Biochemist: The target is a leucine-rich repeat protein from Flavobacterium psychrophilum, possibly a single domain of it: MTSIGFSAFKSCTSLTSVTIPNSVTAIGEFAFGECTNLNLVNCYITTPLIIDGSVFLDVRISKARLNVPVGAEIAYEAARVWNRFKTISGSLLSNHSITL

The starting design is a 70-residue minibinder: PSFADELAKLGFVVAEAPLPDGRLIVKLLDVRTGKVGEAIIRPDGSVEYSGEFSDEDPEIREIIELIKRQ

How does it sit?

Structural biologist: Its first strand pairs with the target's, V14 and E16 making backbone hydrogen bonds to target T16, S17 and T19. Binder V13, A15 and L29 cover a hydrophobic patch around target F9. The first helix rests against target T19 and Y44, while binder V31 holds the target's N-terminal loop. All structures and binding effects here are computed estimates, and only experiments could confirm them.

Biochemist: Take A15L with E16G. A15 sits against target F9, L15 and V18, and E16 pairs with the target strand.

Structural biologist: The variant is a much poorer predicted binder, with no reliable placement. Leucine may crowd the patch, and flexible glycine may loosen the strand.

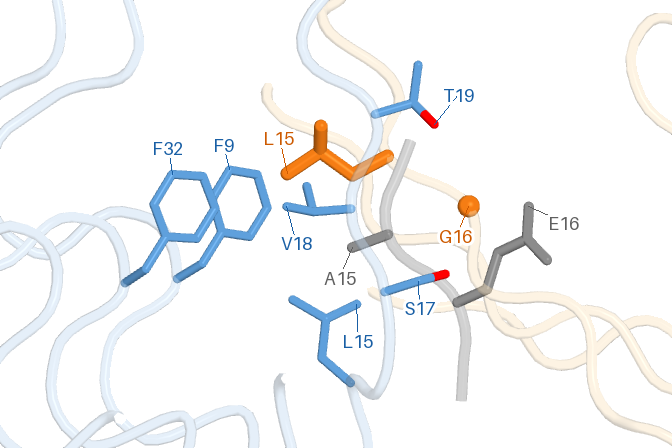
A15L and E16G near target F9, L15, S17 and V18, with old side chains gray, new ones orange and target residues blue. Here and below, any dashes link polar atoms that lie close in one sampled model; a bond that most other predictions lack is treated as absent in the text.

Biochemist: What about F12K and V14T? F12 grazes target T19 and P21, and V14 bonds to T19's backbone.

Structural biologist: Predicted binding is far worse, and no convincing pose emerges. Both edits replace hydrophobic strand residues with polar ones, which might destabilize the binder's edge.

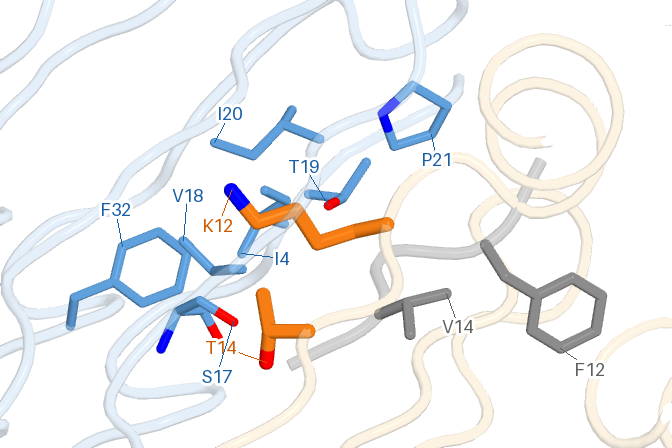
F12K and V14T near target T19, I20 and P21, with the variant laid onto the earlier pose.

Biochemist: Suppose A15L comes with L7E, where the helix leans on target T19.

Structural biologist: That is predicted to bind much worse. E7 hardly reaches T19. The new leucine at 15 adds target F32, but binder V13 trades target F9 for P21, and V31 loses target T2 and S3. The extra bulk may displace the strand.

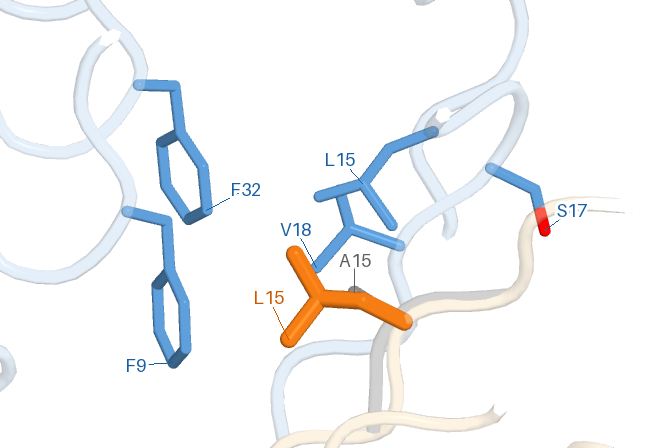
A15L beside target F9, L15, V18 and F32.

Biochemist: And D5E with A17V? Helix residue D5 skims target L93 to N95, and A17 touches target S14 and L15.

Structural biologist: They make a much poorer predicted binder. E5 settles against L93 and V17 keeps alanine's partners, while binder K27 loses target L15. The contacts hardly explain so large a drop, though branched valine may fit badly.

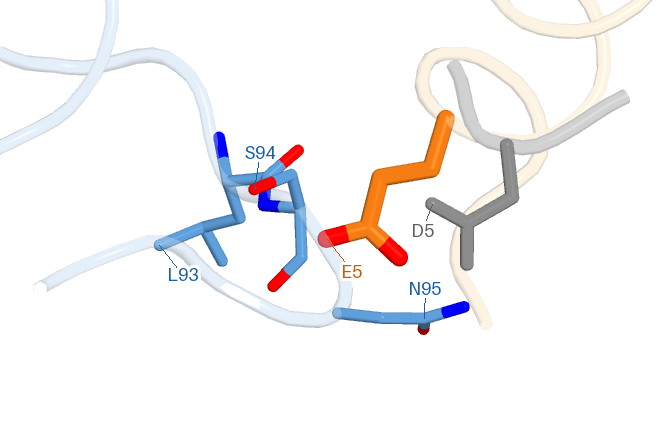
D5E beside target L93, S94 and N95.

Biochemist: Consider A4M, V31H and R32M. A4 touches target Y44, V31 touches target T2 and V24 and bonds to S3's backbone, and R32 brushes target M1 and T2.

Structural biologist: This variant is predicted to bind far worse. H31 gains a hydrogen bond to target S23 and M32 contacts T2, but the S3 bond and position 4's Y44 contact disappear. Those anchors may be worth more than their replacements.

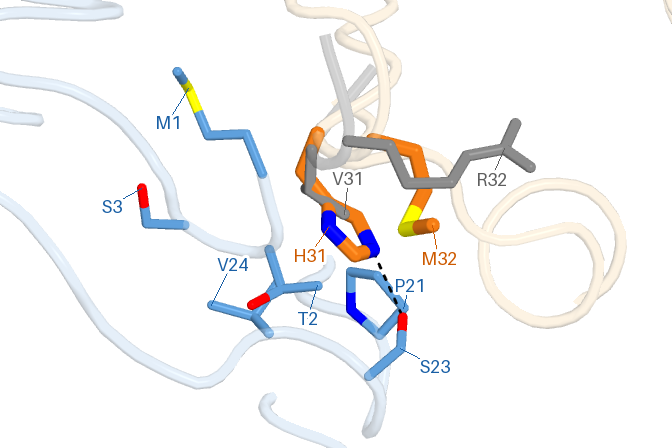
V31H and R32M near target T2, S3, S23 and V24.

Biochemist: How about G11D and E16L? Loop residue G11 lies loosely by target P21 and S23, and E16 pairs with target T16 and S17.

Structural biologist: The result is a much better predicted binder and becomes the running best. D11 hydrogen-bonds to S23, L16 preserves the pairing, and binder A4 and D5 gain hydrogen bonds to target Y44. Aspartate may pin the loop while leucine favors the strand, but their contributions can't be separated.

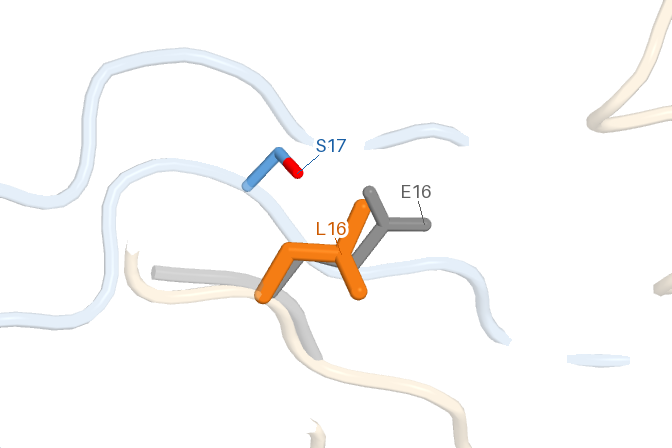
E16L beside target S17.

Biochemist: From that design, what do D11N and A17S do? D11 bonds to target S23, and A17 meets target S14 and L15.

Structural biologist: The variant is predicted to bind worse. N11 keeps the S23 bond and S17 bonds to target L15's backbone, yet binder D5 loses target L93 and K27 loses L15. The added hydrogen bond may not repay those losses.

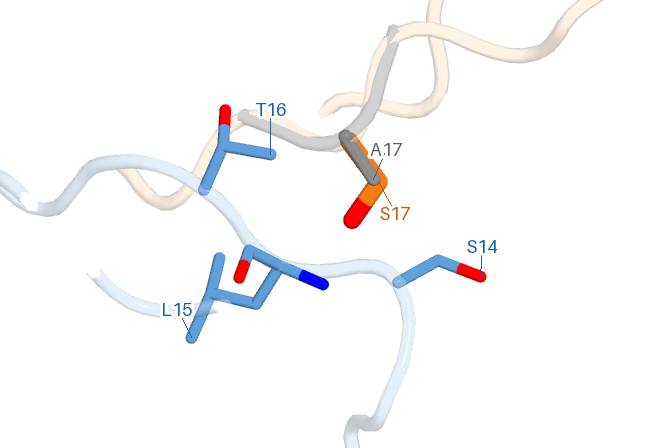
A17S beside target S14, L15 and T16.

Biochemist: Take A4Y, D5Y and V31E. A4 and D5 hold target Y44, D5 also holds target L93, and V31 lies along target T2, S3 and V24.

Structural biologist: Together they give a far poorer predicted binder. The tyrosines reach further, to target N42 and N95, and E31 bonds to target S23 and V24. However, D5's side-chain bonds to Y44 and L93 vanish, and placing a charge against V24 may be costly.

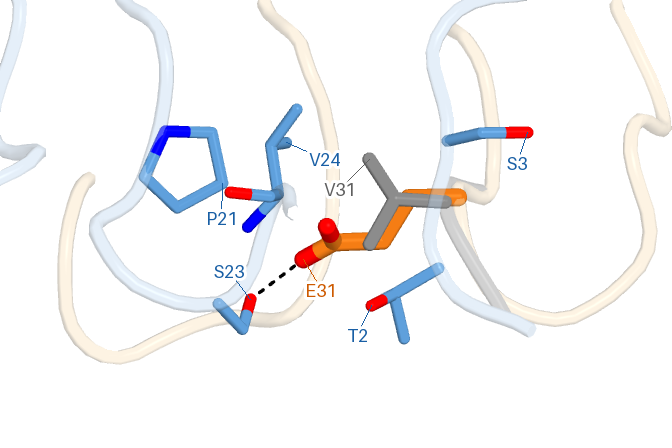
V31E among target T2, S3, S23 and V24.

Biochemist: What of D5T, L16F and A17L? These change the link to target Y44 and L93, the strand pairing, and the contact with target S14 and L15.

Structural biologist: Predicted binding is much worse. T5 keeps a bond to L93 but gives up Y44. The pairing survives, though binder A15 loses target F9 and P18 loses target T16. The larger side chains may disturb how the strand sits.

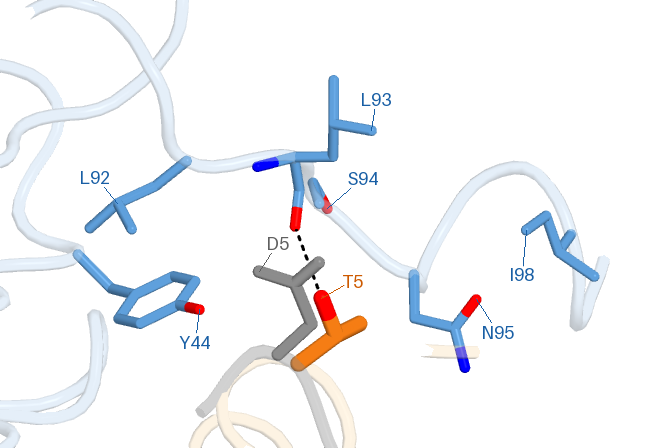
D5T near target Y44, L93 and N95.

Biochemist: And P1K, L10I and F12G? P1 touches target I98, while L10 and F12 only skirt target P21.

Structural biologist: This is a much poorer predicted binder. K1 and I10 find no lasting partner, G12 stays peripheral, and binder D5 loses its packing with target Y44 and L93. F12 might support the binder's own fold, which interface contacts wouldn't reveal.

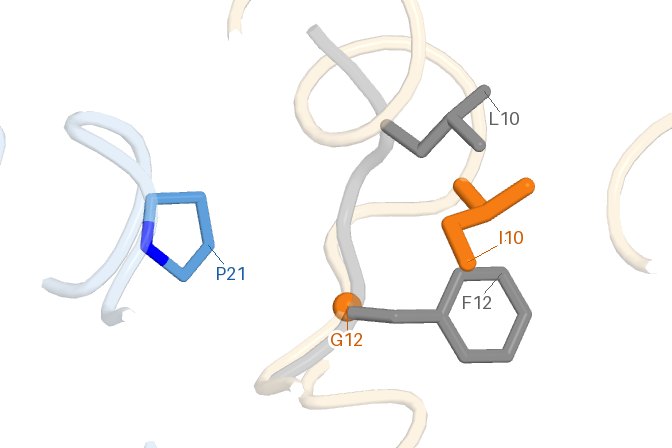
F12G and L10I near target P21.

Biochemist: Consider P1Y, D11S and V13W. P1 meets target I98, D11 bonds to target S23, and V13 sits against target I4 and F9.

Structural biologist: The variant is predicted to bind far worse. Y1 meets target H96, and W13 spreads across target I20, P21, V24, I27 and F32. But S11 loses the S23 bond, and binder V31 unpairs from target S3. Tryptophan may wedge the surfaces apart.

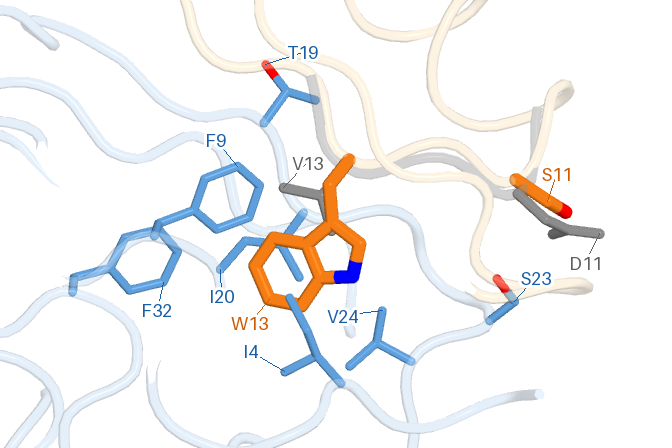
V13W and D11S near target I4, F9, S23 and V24.

Biochemist: What happens with V13Y at that same I4 and F9 patch, plus A8F, where the helix touches target Y44?

Structural biologist: It is a far poorer predicted binder, without a dependable pose. Two aromatic rings replace small residues, so crowding is a plausible cause.

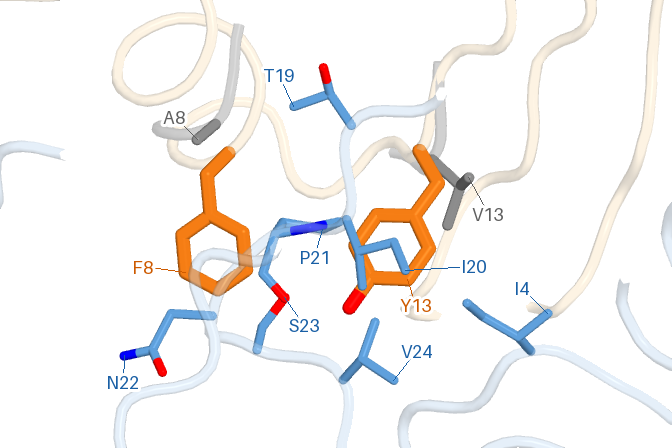
V13Y and A8F near target I4, P21 and V24, with the variant laid onto the earlier pose.

Biochemist: Then S2L, D11Y and F12N? S2 grazes target Y44, D11 bonds to target S23, and F12 brushes target T19 and P21.

Structural biologist: Predicted binding is far worse, and the placement is too uncertain to read contacts. Removing both the aspartate and the phenylalanine may upset the turn into the strand.

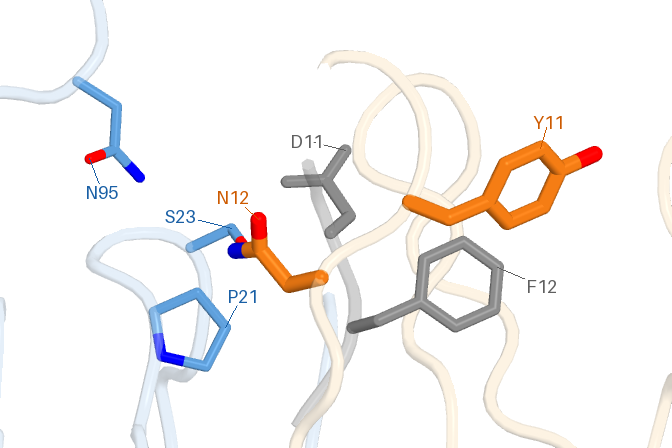
F12N and D11Y near target P21, S23 and N95.

Biochemist: How about A4P, A17G and V36I? A4 holds target Y44, A17 touches target S14 and L15, and V36, on the third strand, has no regular partner.

Structural biologist: This one is predicted to bind better, and all three edits enter the running best. P4 keeps Y44 and adds target N42, while I36 reaches target A8. G17 makes little contact, but binder L16 gains a bond to target T16 and L7 settles on target T19. Proline suits the start of a helix, and glycine may let the strand lie closer, though no edit is isolated.

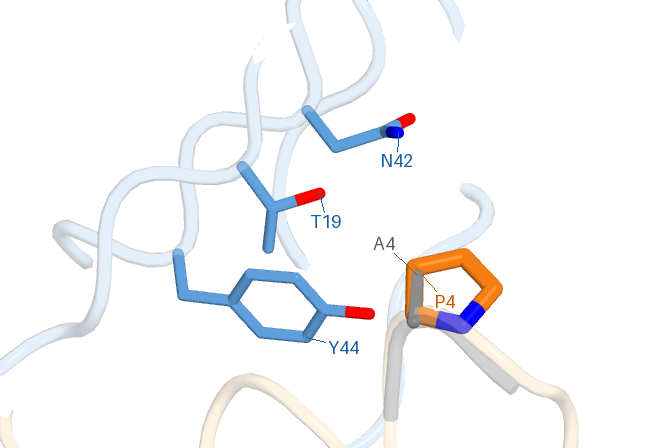
A4P beside target T19, N42 and Y44.

Biochemist: Building on that, take D5E, K9R and L10F. D5 bonds to target Y44 and L93, K9 grazes target N95, and L10 grazes target P21.

Structural biologist: Predicted binding is about the same, so the running best stands. E5 keeps its backbone bond to Y44 and its L93 contact but loses the side-chain bonds, while binder I36 picks up target F9. R9 and F10 stay at the fringe, which probably explains their tolerance.

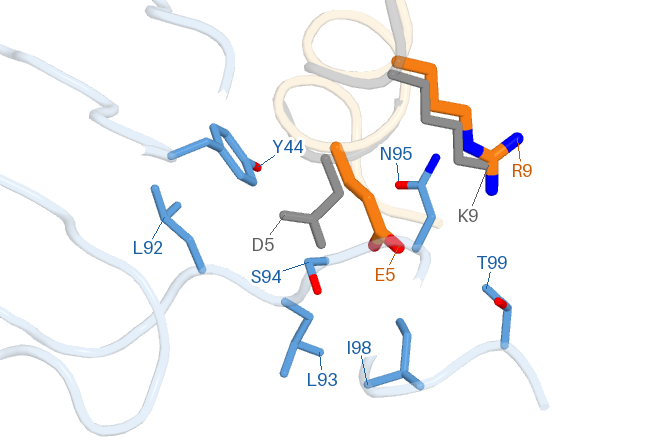
D5E and K9R near target Y44, L93 and N95.

Biochemist: What about V13I and V14L? V13 contacts target I4 and F9, and V14 pairs with target T19.

Structural biologist: They yield a much poorer predicted binder. The T19 pairing holds and I13 adds target V24, but binder V31 loses its S3 bond, as it does with tryptophan at 13. Even slight extra bulk may push the target's N-terminal loop away, although V14L could contribute.

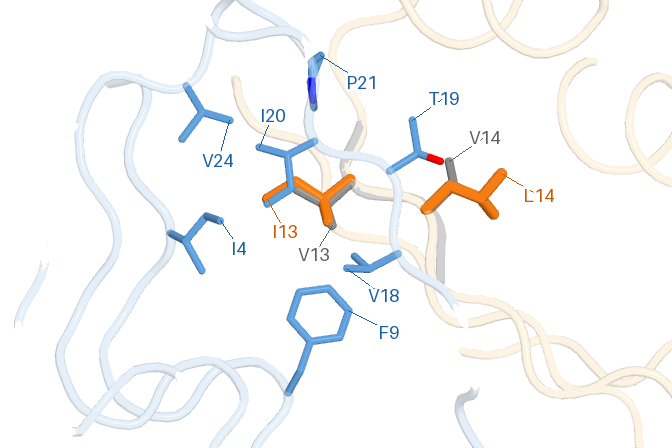
V13I and V14L near target I4, F9, T19 and V24.

Biochemist: And L7S with K9Y? L7 rests on target T19, and K9 is loosely beside target N95.

Structural biologist: That variant is predicted to bind worse. Y9 contacts target H96 and bonds to its backbone, but S7 leaves T19, and binder P4 lets go of target N42 and Y44. The helix seems to shift, perhaps for lack of leucine's support.

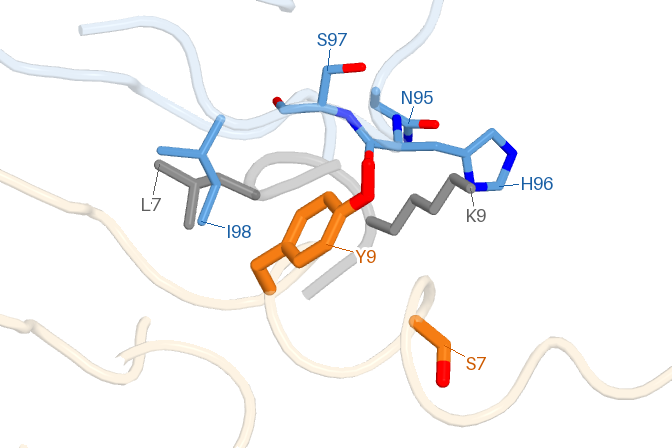
K9Y and L7S near target N95, H96 and I98, with the old binder laid onto the new pose.

Biochemist: Consider P4A, D5V and K27E. P4 and D5 hold the region around target Y44, and K27, on the second strand, lies against target F9 and C12.

Structural biologist: The variant is a far poorer predicted binder. Neither A4 nor V5 keeps a stable contact. E27 swaps C12 for target L15, and binder A15 loses F9 as I36 gains it. Releasing the helix probably matters, as may reversing the charge at 27.

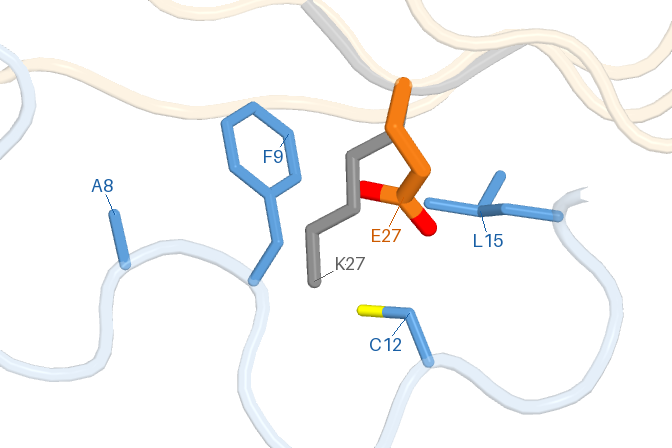
K27E near target A8, F9, C12 and L15.

Biochemist: What about D5E, at target Y44 and L93, with I60V, a second-helix position that makes no lasting target contact?

Structural biologist: It is predicted to bind about as well as the running best, which stays. E5 again retains the Y44 backbone bond and L93 contact, and V60 remains off the interface. D5's side-chain bonds therefore look dispensable here. That also points toward A17V in the earlier D5E and A17V pair, though the background differs.

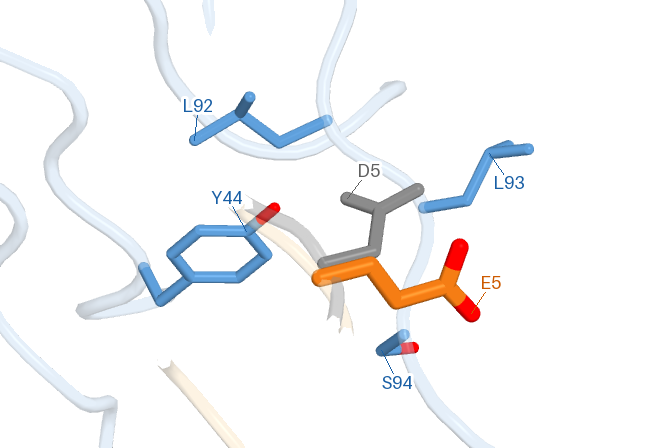
D5E beside target Y44, L93 and S94.

Biochemist: Which design is best overall?

Structural biologist: The one carrying A4P, G11D, E16L, A17G and V36I, a much better predicted binder than the start, with a confidently modelled interface: PSFPDELAKLDFVVALGPLPDGRLIVKLLDVRTGKIGEAIIRPDGSVEYSGEFSDEDPEIREIIELIKRQ

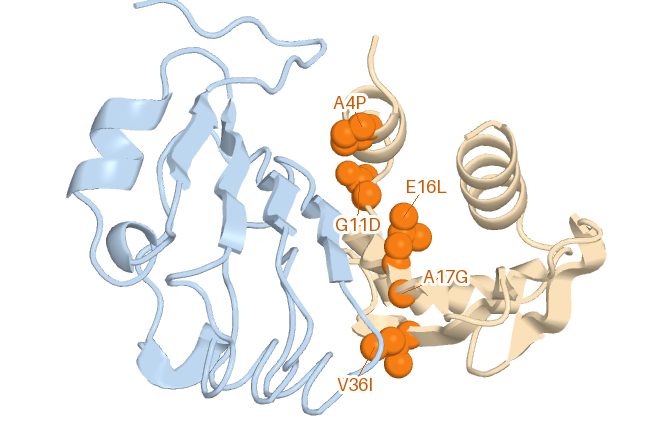
The final complex, with the target pale blue, the binder pale orange and side chains that differ from the start as orange spheres.

Biochemist: So what does this target want from a binder?

Structural biologist: The predictions favor a strand whose backbone, at binder positions 14 and 16, pairs with target T16, S17 and T19. They favor compact side chains facing the F9 patch, valine at 13 and alanine at 15, with valine at 14, leucine at 16 and glycine at 17. Binder K27, L29 and I36 complete that cover, while V31 pairs with target S3 and D11 bonds to target S23. On the helix, they favor proline at 4 and an acidic residue at 5 by target Y44, with leucine at 7 against target T19. Positions 9, 10 and 60 appear to allow some variation.

Since the edits come in groups, these preferences are inferences. The predictions argue against added bulk at 13, 15 or 17, polar residues at 7 or 31, and removing F12. Extra contacts are generally a poor trade when they loosen the backbone pairing or the helix's hold on target Y44.